Redesigning a nanobody against a DUF2141 domain-containing protein

The target is a DUF2141 domain-containing protein from Alphaproteobacteria, and the chain shown may be only one domain of it.
Target sequence: MPCFKTAASAALVGLSPLAAQAAPLTFTLDGVEARGGKLYIGVQTEAQFMKDGGIAGEIVDAPAAGSQTFTFDVPEGRYSVSAWHDDNGNGVFDRAESGRPIDGWAMINGANLRGEPTFADVSVDVPAGGVSVSETLIYPIK
The binder is a nanobody, numbered here sequentially along its chain rather than by an antibody scheme.
Starting nanobody sequence: QVQLQESGGGLVQAGGSLRLSCAASGSTSNIISMGWYRQAPGKQREFVAISTDDKTRYAGSVKGRFTISRDNAKNTVYLQMNSLEPEDTAVYYCNVNVFFSEYWGQGTQVTVSA
Structures and binding verdicts alike are computed, the verdicts resting on how predicted interfaces score, and none of it has been measured.

The first design carries two mutations, Thr52Ser in CDR2 and Phe99Asp in CDR3. In the starting nanobody, Thr52 only grazes the target's Gly89, Asn90 and Gly91, while Phe99 lies against a broad patch made by the target's Tyr40, Ile41, Gly42, Ser82, Ala83 and Trp84. In our computational screen, the pair is predicted to weaken binding, so the starting nanobody remains the running best. Neither new side chain is placed with any confidence. A likely reason is that aspartate puts a charge where an aromatic ring had been covering a largely nonpolar surface, although the two mutations are not separated here.

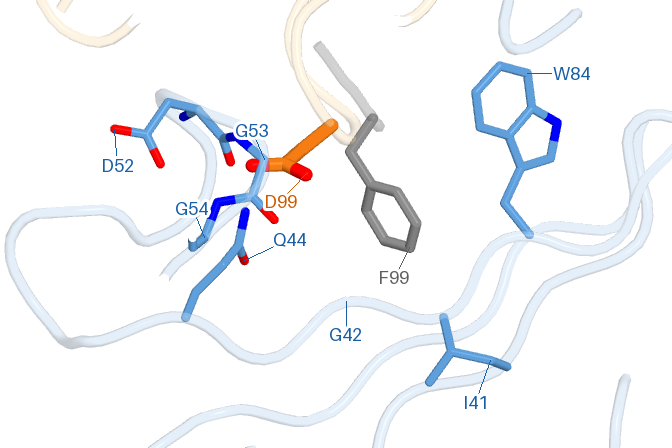
Close-up of Phe99Asp laid onto the earlier design's pose, with the old side chain in gray, the new one in orange and target residues, including Ile41, Gly42, Gln44 and Trp84, in blue. Only one of the repeated predictions is pictured each time, with dashes for its possible hydrogen bonds; the text counts only contacts that most of the models share.

The second design changes one residue, Phe100Asn, also in CDR3. Phe100 packs against the target's Met50, Ser82, Trp84, Phe93 and Met107, a mostly hydrophobic group. Versus the running best, Phe100Asn is predicted to bind worse, and it is not kept. The model finds no reliable position for the asparagine. The probable cause is polarity: a small amide cannot replace the greasy contact that phenylalanine makes with these neighbors.

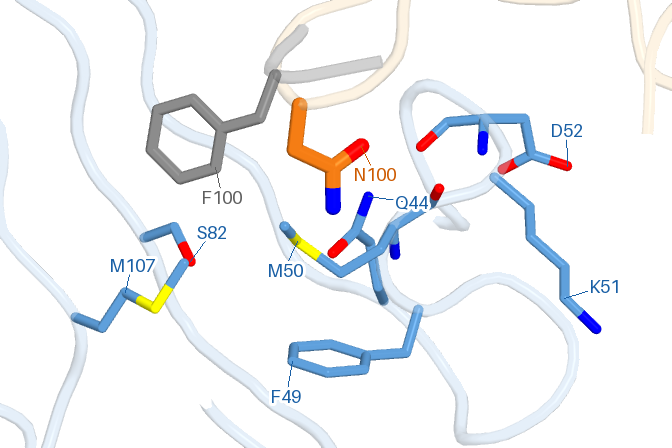
Close-up of Phe100Asn laid onto the earlier design's pose, with target residues including Met50, Ser82 and Met107 drawn.

The third design combines Ile32Val in CDR1 with Phe100Met in CDR3. Ile32 packs on the target's Tyr40, Trp84 and Gly91, and Phe100 has the contacts just described. Predicted binding affinity following the two mutations turns out higher, so both are carried forward into a new running best. Val32 keeps all three of its predecessor's contacts, while Met100 touches only Trp84 and Phe93. Elsewhere the model loses the hydrogen bond from Arg57 to the backbone of Gly89, the contact between Phe99 and Ala83, and the hydrogen bond from Ser101 to the backbone of Lys51. The contact list therefore shrinks and does not explain the gain. It does show that both replacements stay hydrophobic, which suits these surroundings, but it cannot say which one helps.

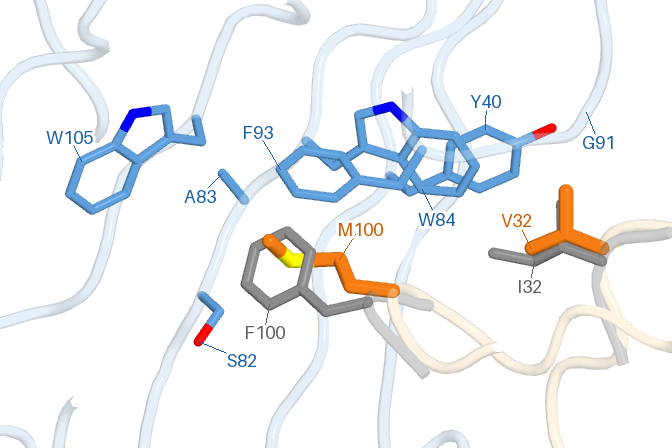
Close-up of Ile32Val and Phe100Met, with target residues including Tyr40, Trp84, Gly91 and Phe93 drawn.

The fourth design is Ser101Asn in CDR3. In the running best, the Ser101 side chain hydrogen-bonds to the backbone of the target's Met50. In our computational screen, Ser101Asn is predicted to leave binding about unchanged, and the running best stays as it is. The asparagine gives up that hydrogen bond but packs against Met50 and Lys51. The likeliest reading is that the extra contact from a larger side chain roughly pays for the lost bond.

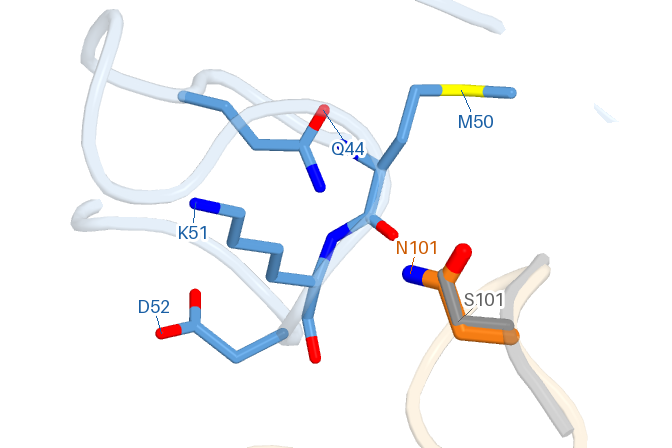
Close-up of Ser101Asn, with the target's Gln44, Met50, Lys51 and Asp52 drawn.

The fifth design is Asn97Ile, near the start of CDR3. Asn97 packs on the target's Val92. Versus the running best, Asn97Ile is predicted to bind far worse, and the asparagine is retained. The isoleucine has no dependable placement in the model. Hydrophobicity alone does not account for this, since isoleucine and valine are normally compatible; perhaps the position needs a polar side chain, but the contacts do not settle it.

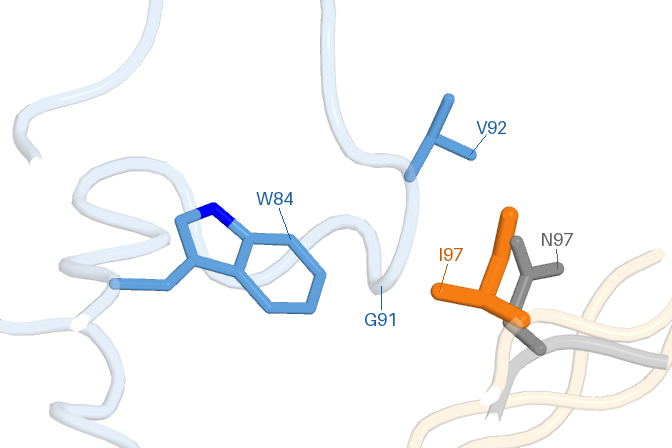
Close-up of Asn97Ile, with the target's Trp84, Gly91 and Val92 drawn.

The sixth design pairs Ile50Met in CDR2 with Phe99Leu in CDR3. Ile50 makes only marginal contact with the target's Asn90 and Val92, whereas Phe99 packs on Tyr40, Ile41, Gly42, Ser82 and Trp84. Predicted binding affinity following these mutations turns out lower, and neither is adopted. Both new residues are left without a trustworthy pose. Leucine is hydrophobic but lacks an aromatic ring, so the loss of the flat ring is a plausible cause, with the caveat that Ile50Met may contribute.

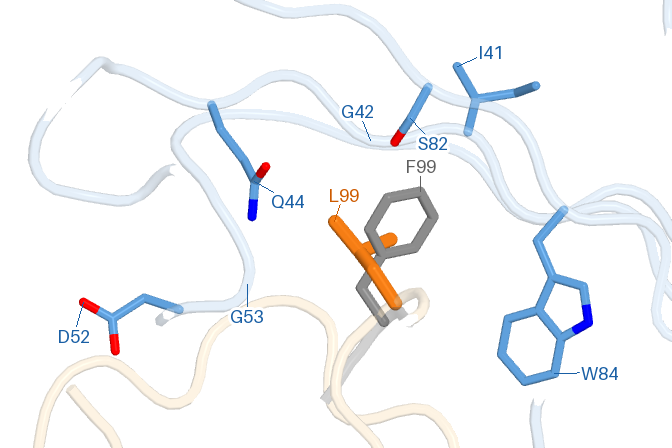
Close-up of Phe99Leu, with target residues including Ile41, Gly42, Ser82 and Trp84 drawn.

The seventh design joins Val32Leu in CDR1 to Phe99Ile in CDR3. Val32 sits on the target's Tyr40, Trp84 and Gly91, next to the patch that Phe99 covers. In our computational screen, this combination is predicted to weaken binding by a large margin, so Val32 and Phe99 both stay. The model cannot place either replacement with confidence. Both are hydrophobic, so polarity is not the problem; altered size and shape, including the loss of the ring at position 99, is a reasonable inference, though the shares of the two mutations remain unknown.

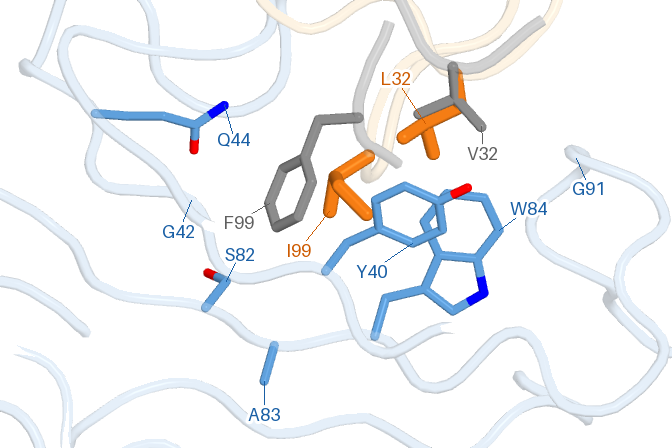
Close-up of Val32Leu and Phe99Ile laid onto the earlier design's pose, with target residues including Tyr40, Gly42, Trp84 and Gly91 drawn.

The eighth design is Ser33Thr in CDR1. The side chain of Ser33 hydrogen-bonds to the backbone of the target's Gly91 and also packs against that glycine. Versus the running best, Ser33Thr is predicted to bind far worse, and the serine is kept. No convincing pose emerges for the threonine. Threonine still has a hydroxyl group, so the added methyl group is the likely culprit, probably because there is little room for it beside Gly91.

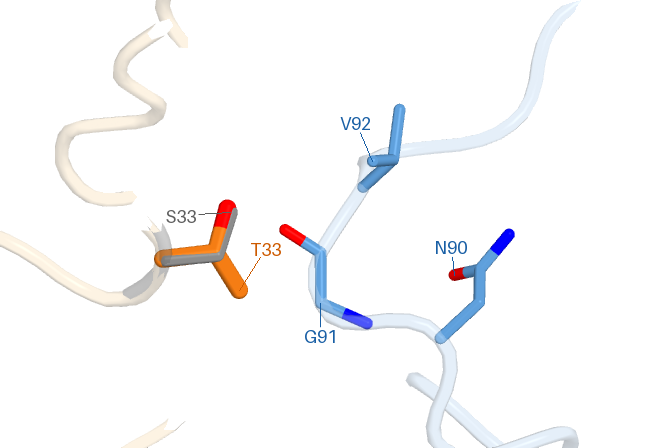
Close-up of Ser33Thr laid onto the earlier design's pose, with the target's Asn90, Gly91 and Val92 drawn.

The ninth design is Asp54Trp in CDR2. Asp54 forms a salt bridge with the target's Lys38. Predicted binding affinity following Asp54Trp turns out much lower, and the aspartate remains. The tryptophan is not confidently positioned. Tryptophan has no negative charge to pair with the lysine, which probably explains much of the loss, and its bulk may add to it.

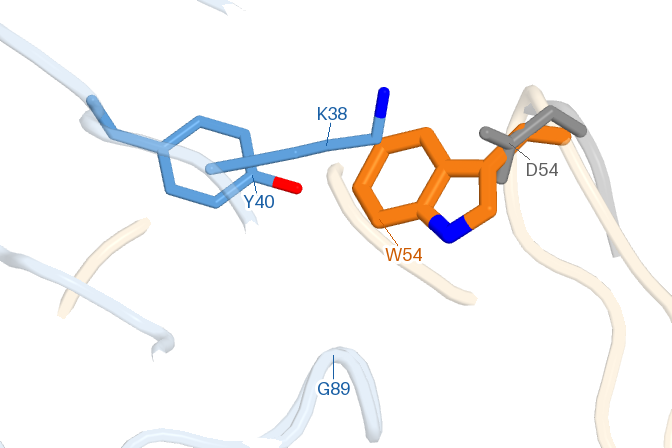
Close-up of Asp54Trp laid onto the earlier design's pose, with the target's Lys38, Tyr40 and Gly89 drawn.

The tenth design is Asp53Gln, at the neighboring CDR2 position. Asp53 also forms a salt bridge with Lys38. In our computational screen, Asp53Gln is predicted to weaken binding, so it is set aside. The glutamine makes no more than a faint contact with the target's Ile59. It is polar but uncharged, and losing the attraction to Lys38 is the simplest explanation.

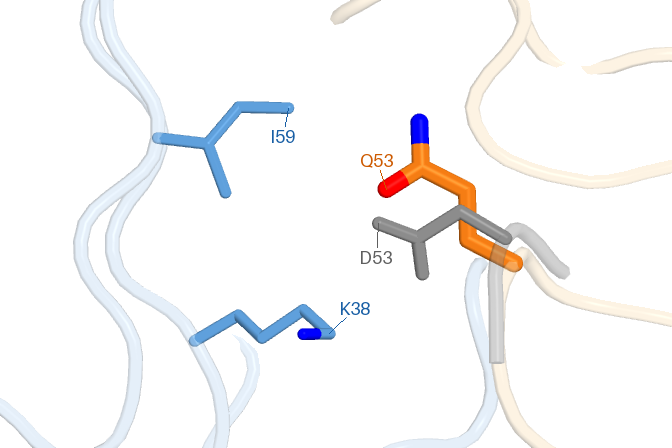
Close-up of Asp53Gln, with the target's Lys38 and Ile59 drawn.

The eleventh design combines Thr52Gln with Asp53Gly, both in CDR2. Thr52 lightly brushes the target's Asn90 and Gly91, and Asp53 holds its salt bridge with Lys38. Versus the running best, the double mutant is predicted to bind far worse, and neither mutation is taken up. Neither residue has a settled place in the model. Glycine removes the charged side chain altogether, which fits the result, but the larger glutamine at position 52 could also be at fault.

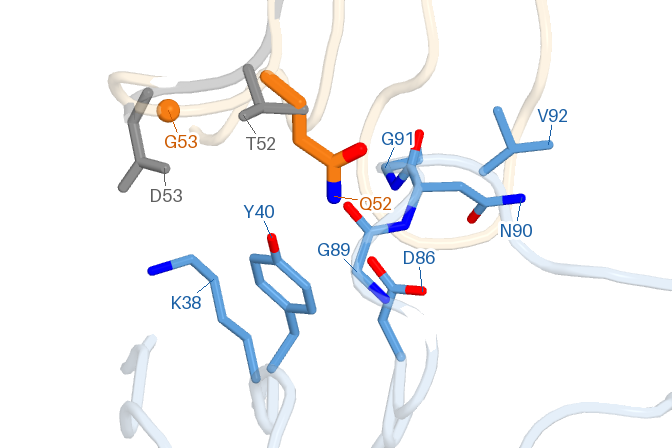
Close-up of Thr52Gln and Asp53Gly laid onto the earlier design's pose, with target residues including Lys38, Gly89, Asn90 and Gly91 drawn.

The twelfth design is Asn30Gly in CDR1. Asn30 packs on the target's Gly53, and its side chain hydrogen-bonds to that residue's backbone. Predicted binding affinity following Asn30Gly turns out higher, and the glycine joins the running best. Gly30 has only slight contact with Gly53, and the hydrogen bond between Ser27 and the target's Asp52 disappears as well. The contacts do not explain the improvement; glycine's small size and flexibility may let the loop settle more easily, but that is a guess.

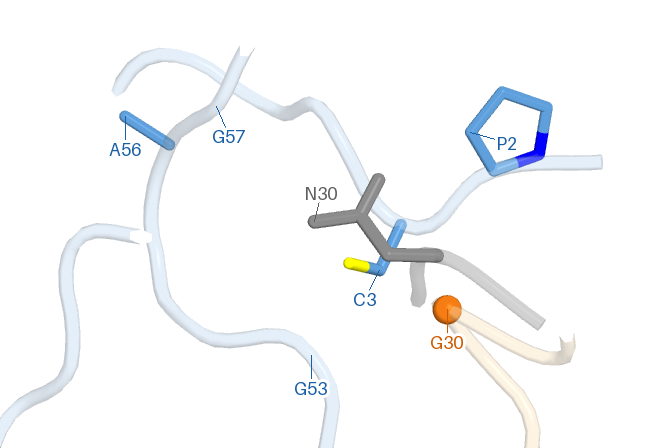
Close-up of Asn30Gly, with target residues including Pro2, Cys3 and Gly53 drawn.

The thirteenth design pairs Ile31Val in CDR1 with Phe99Arg in CDR3. Ile31 has no steady contact with the target, while Phe99 packs on Ile41, Gly42, Ser82 and Tyr40. In our computational screen, the pair is predicted to weaken binding greatly, and the running best is unchanged. Neither substitution is modelled with confidence. A positively charged arginine is a poor substitute for an aromatic ring on this patch, so it is the likelier cause, although Ile31Val is not tested separately.

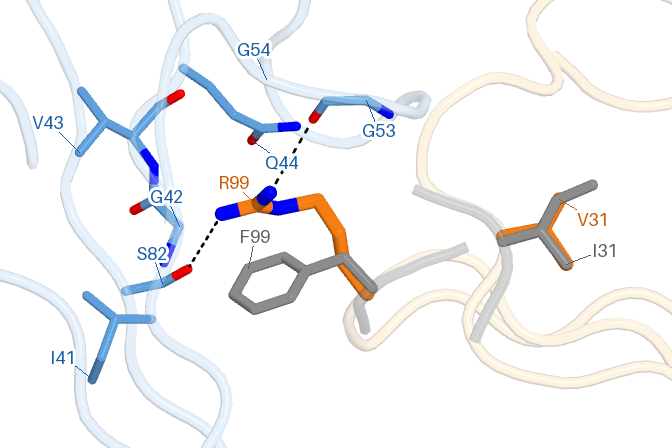
Close-up of Ile31Val and Phe99Arg, with target residues including Ile41, Gly42, Gln44 and Ser82 drawn.

The fourteenth design returns to Ser101Asn, now in the background that contains Gly30. Ser101 again hydrogen-bonds to the backbone of the target's Met50. Versus the running best, Ser101Asn is predicted to bind about equally well, and it is not carried forward. As before, the asparagine trades the hydrogen bond for packing on Met50 and Lys51, and the two again appear to balance.

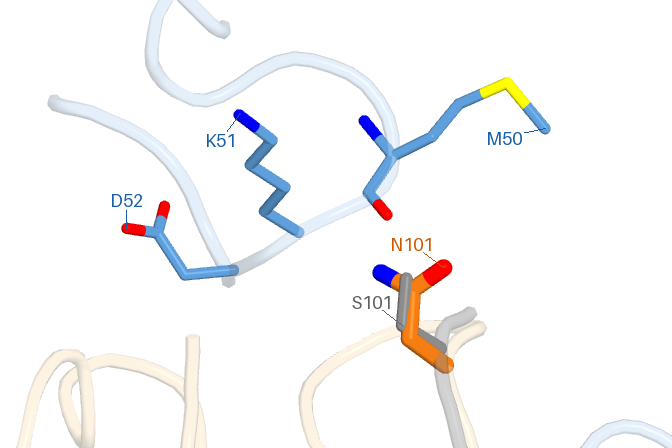
Close-up of Ser101Asn in the later background, with the target's Met50, Lys51 and Asp52 drawn.

The fifteenth design combines Lys55Gly in CDR2 with Ser101Ala in CDR3. Lys55 barely reaches the target's Gly89, and Ser101 has its hydrogen bond to the Met50 backbone. Predicted binding affinity following the two mutations turns out higher, and both are kept. Gly55 makes no steady contact, while Ala101 packs on Lys51. Arg57 regains a hydrogen bond to the backbone of Gly89, and Phe99 adds a contact with Gln44. Those gains may offset the lost serine bond, but the benefit cannot be assigned to either mutation.

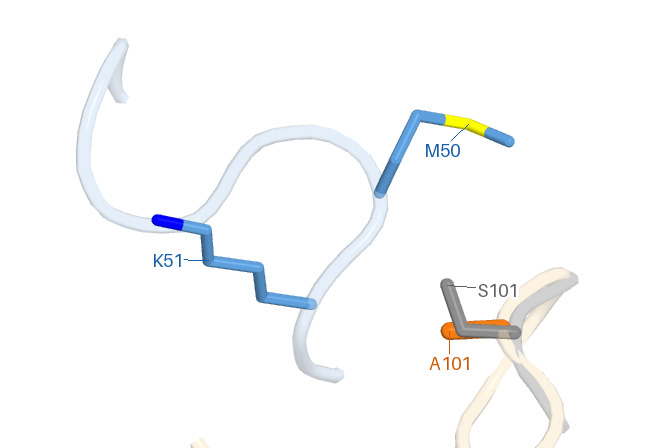
Close-up of Ser101Ala, with the target's Met50 and Lys51 drawn.

This last design is the overall best, predicted to bind far better than the starting nanobody, with a confidently modelled interface. It carries Asn30Gly, Ile32Val, Lys55Gly, Phe100Met and Ser101Ala.
Final nanobody sequence: QVQLQESGGGLVQAGGSLRLSCAASGSTSGIVSMGWYRQAPGKQREFVAISTDDGTRYAGSVKGRFTISRDNAKNTVYLQMNSLEPEDTAVYYCNVNVFMAEYWGQGTQVTVSA

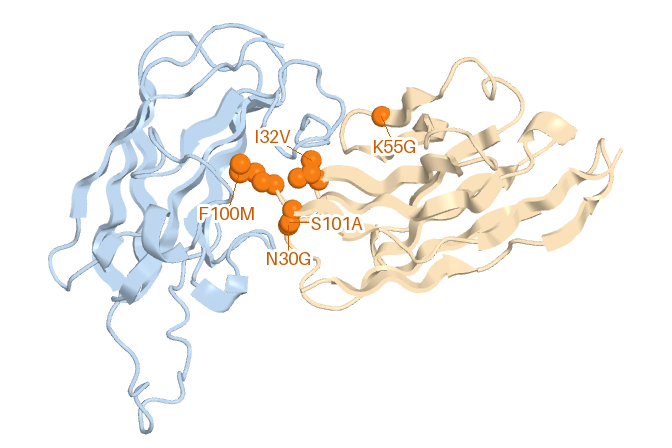
The whole final complex, with the target in pale blue, the nanobody in pale orange and the side chains that differ from the start as orange spheres.

Taken together, the predictions favor a binder that sets a hydrophobic CDR3 against the target's strands and backs it with negative charge from CDR2. Position 99 calls for phenylalanine on the patch around Tyr40, Ile41, Gly42 and Ser82: aspartate, leucine, isoleucine and arginine all coincide with losses, though always alongside a second mutation. Position 100 wants a hydrophobic side chain near Trp84 and Phe93; asparagine alone is unfavorable, while methionine is accepted together with Val32. At position 32, valine is a sound choice, and leucine is doubtful because it is tried only with Phe99Ile.

Aspartates at 53 and 54 suit Lys38, and uncharged replacements are best avoided, although only Asp54 keeps that salt bridge in the final model. Serine at 33 should stay small beside Gly91, and asparagine at 97 should stay beside Val92. Position 101 is more forgiving: serine and asparagine are predicted to be about equal, and alanine is accepted together with Gly55. Glycine at position 30 is favored on its own, a reminder that a longer list of contacts does not always mean stronger predicted binding.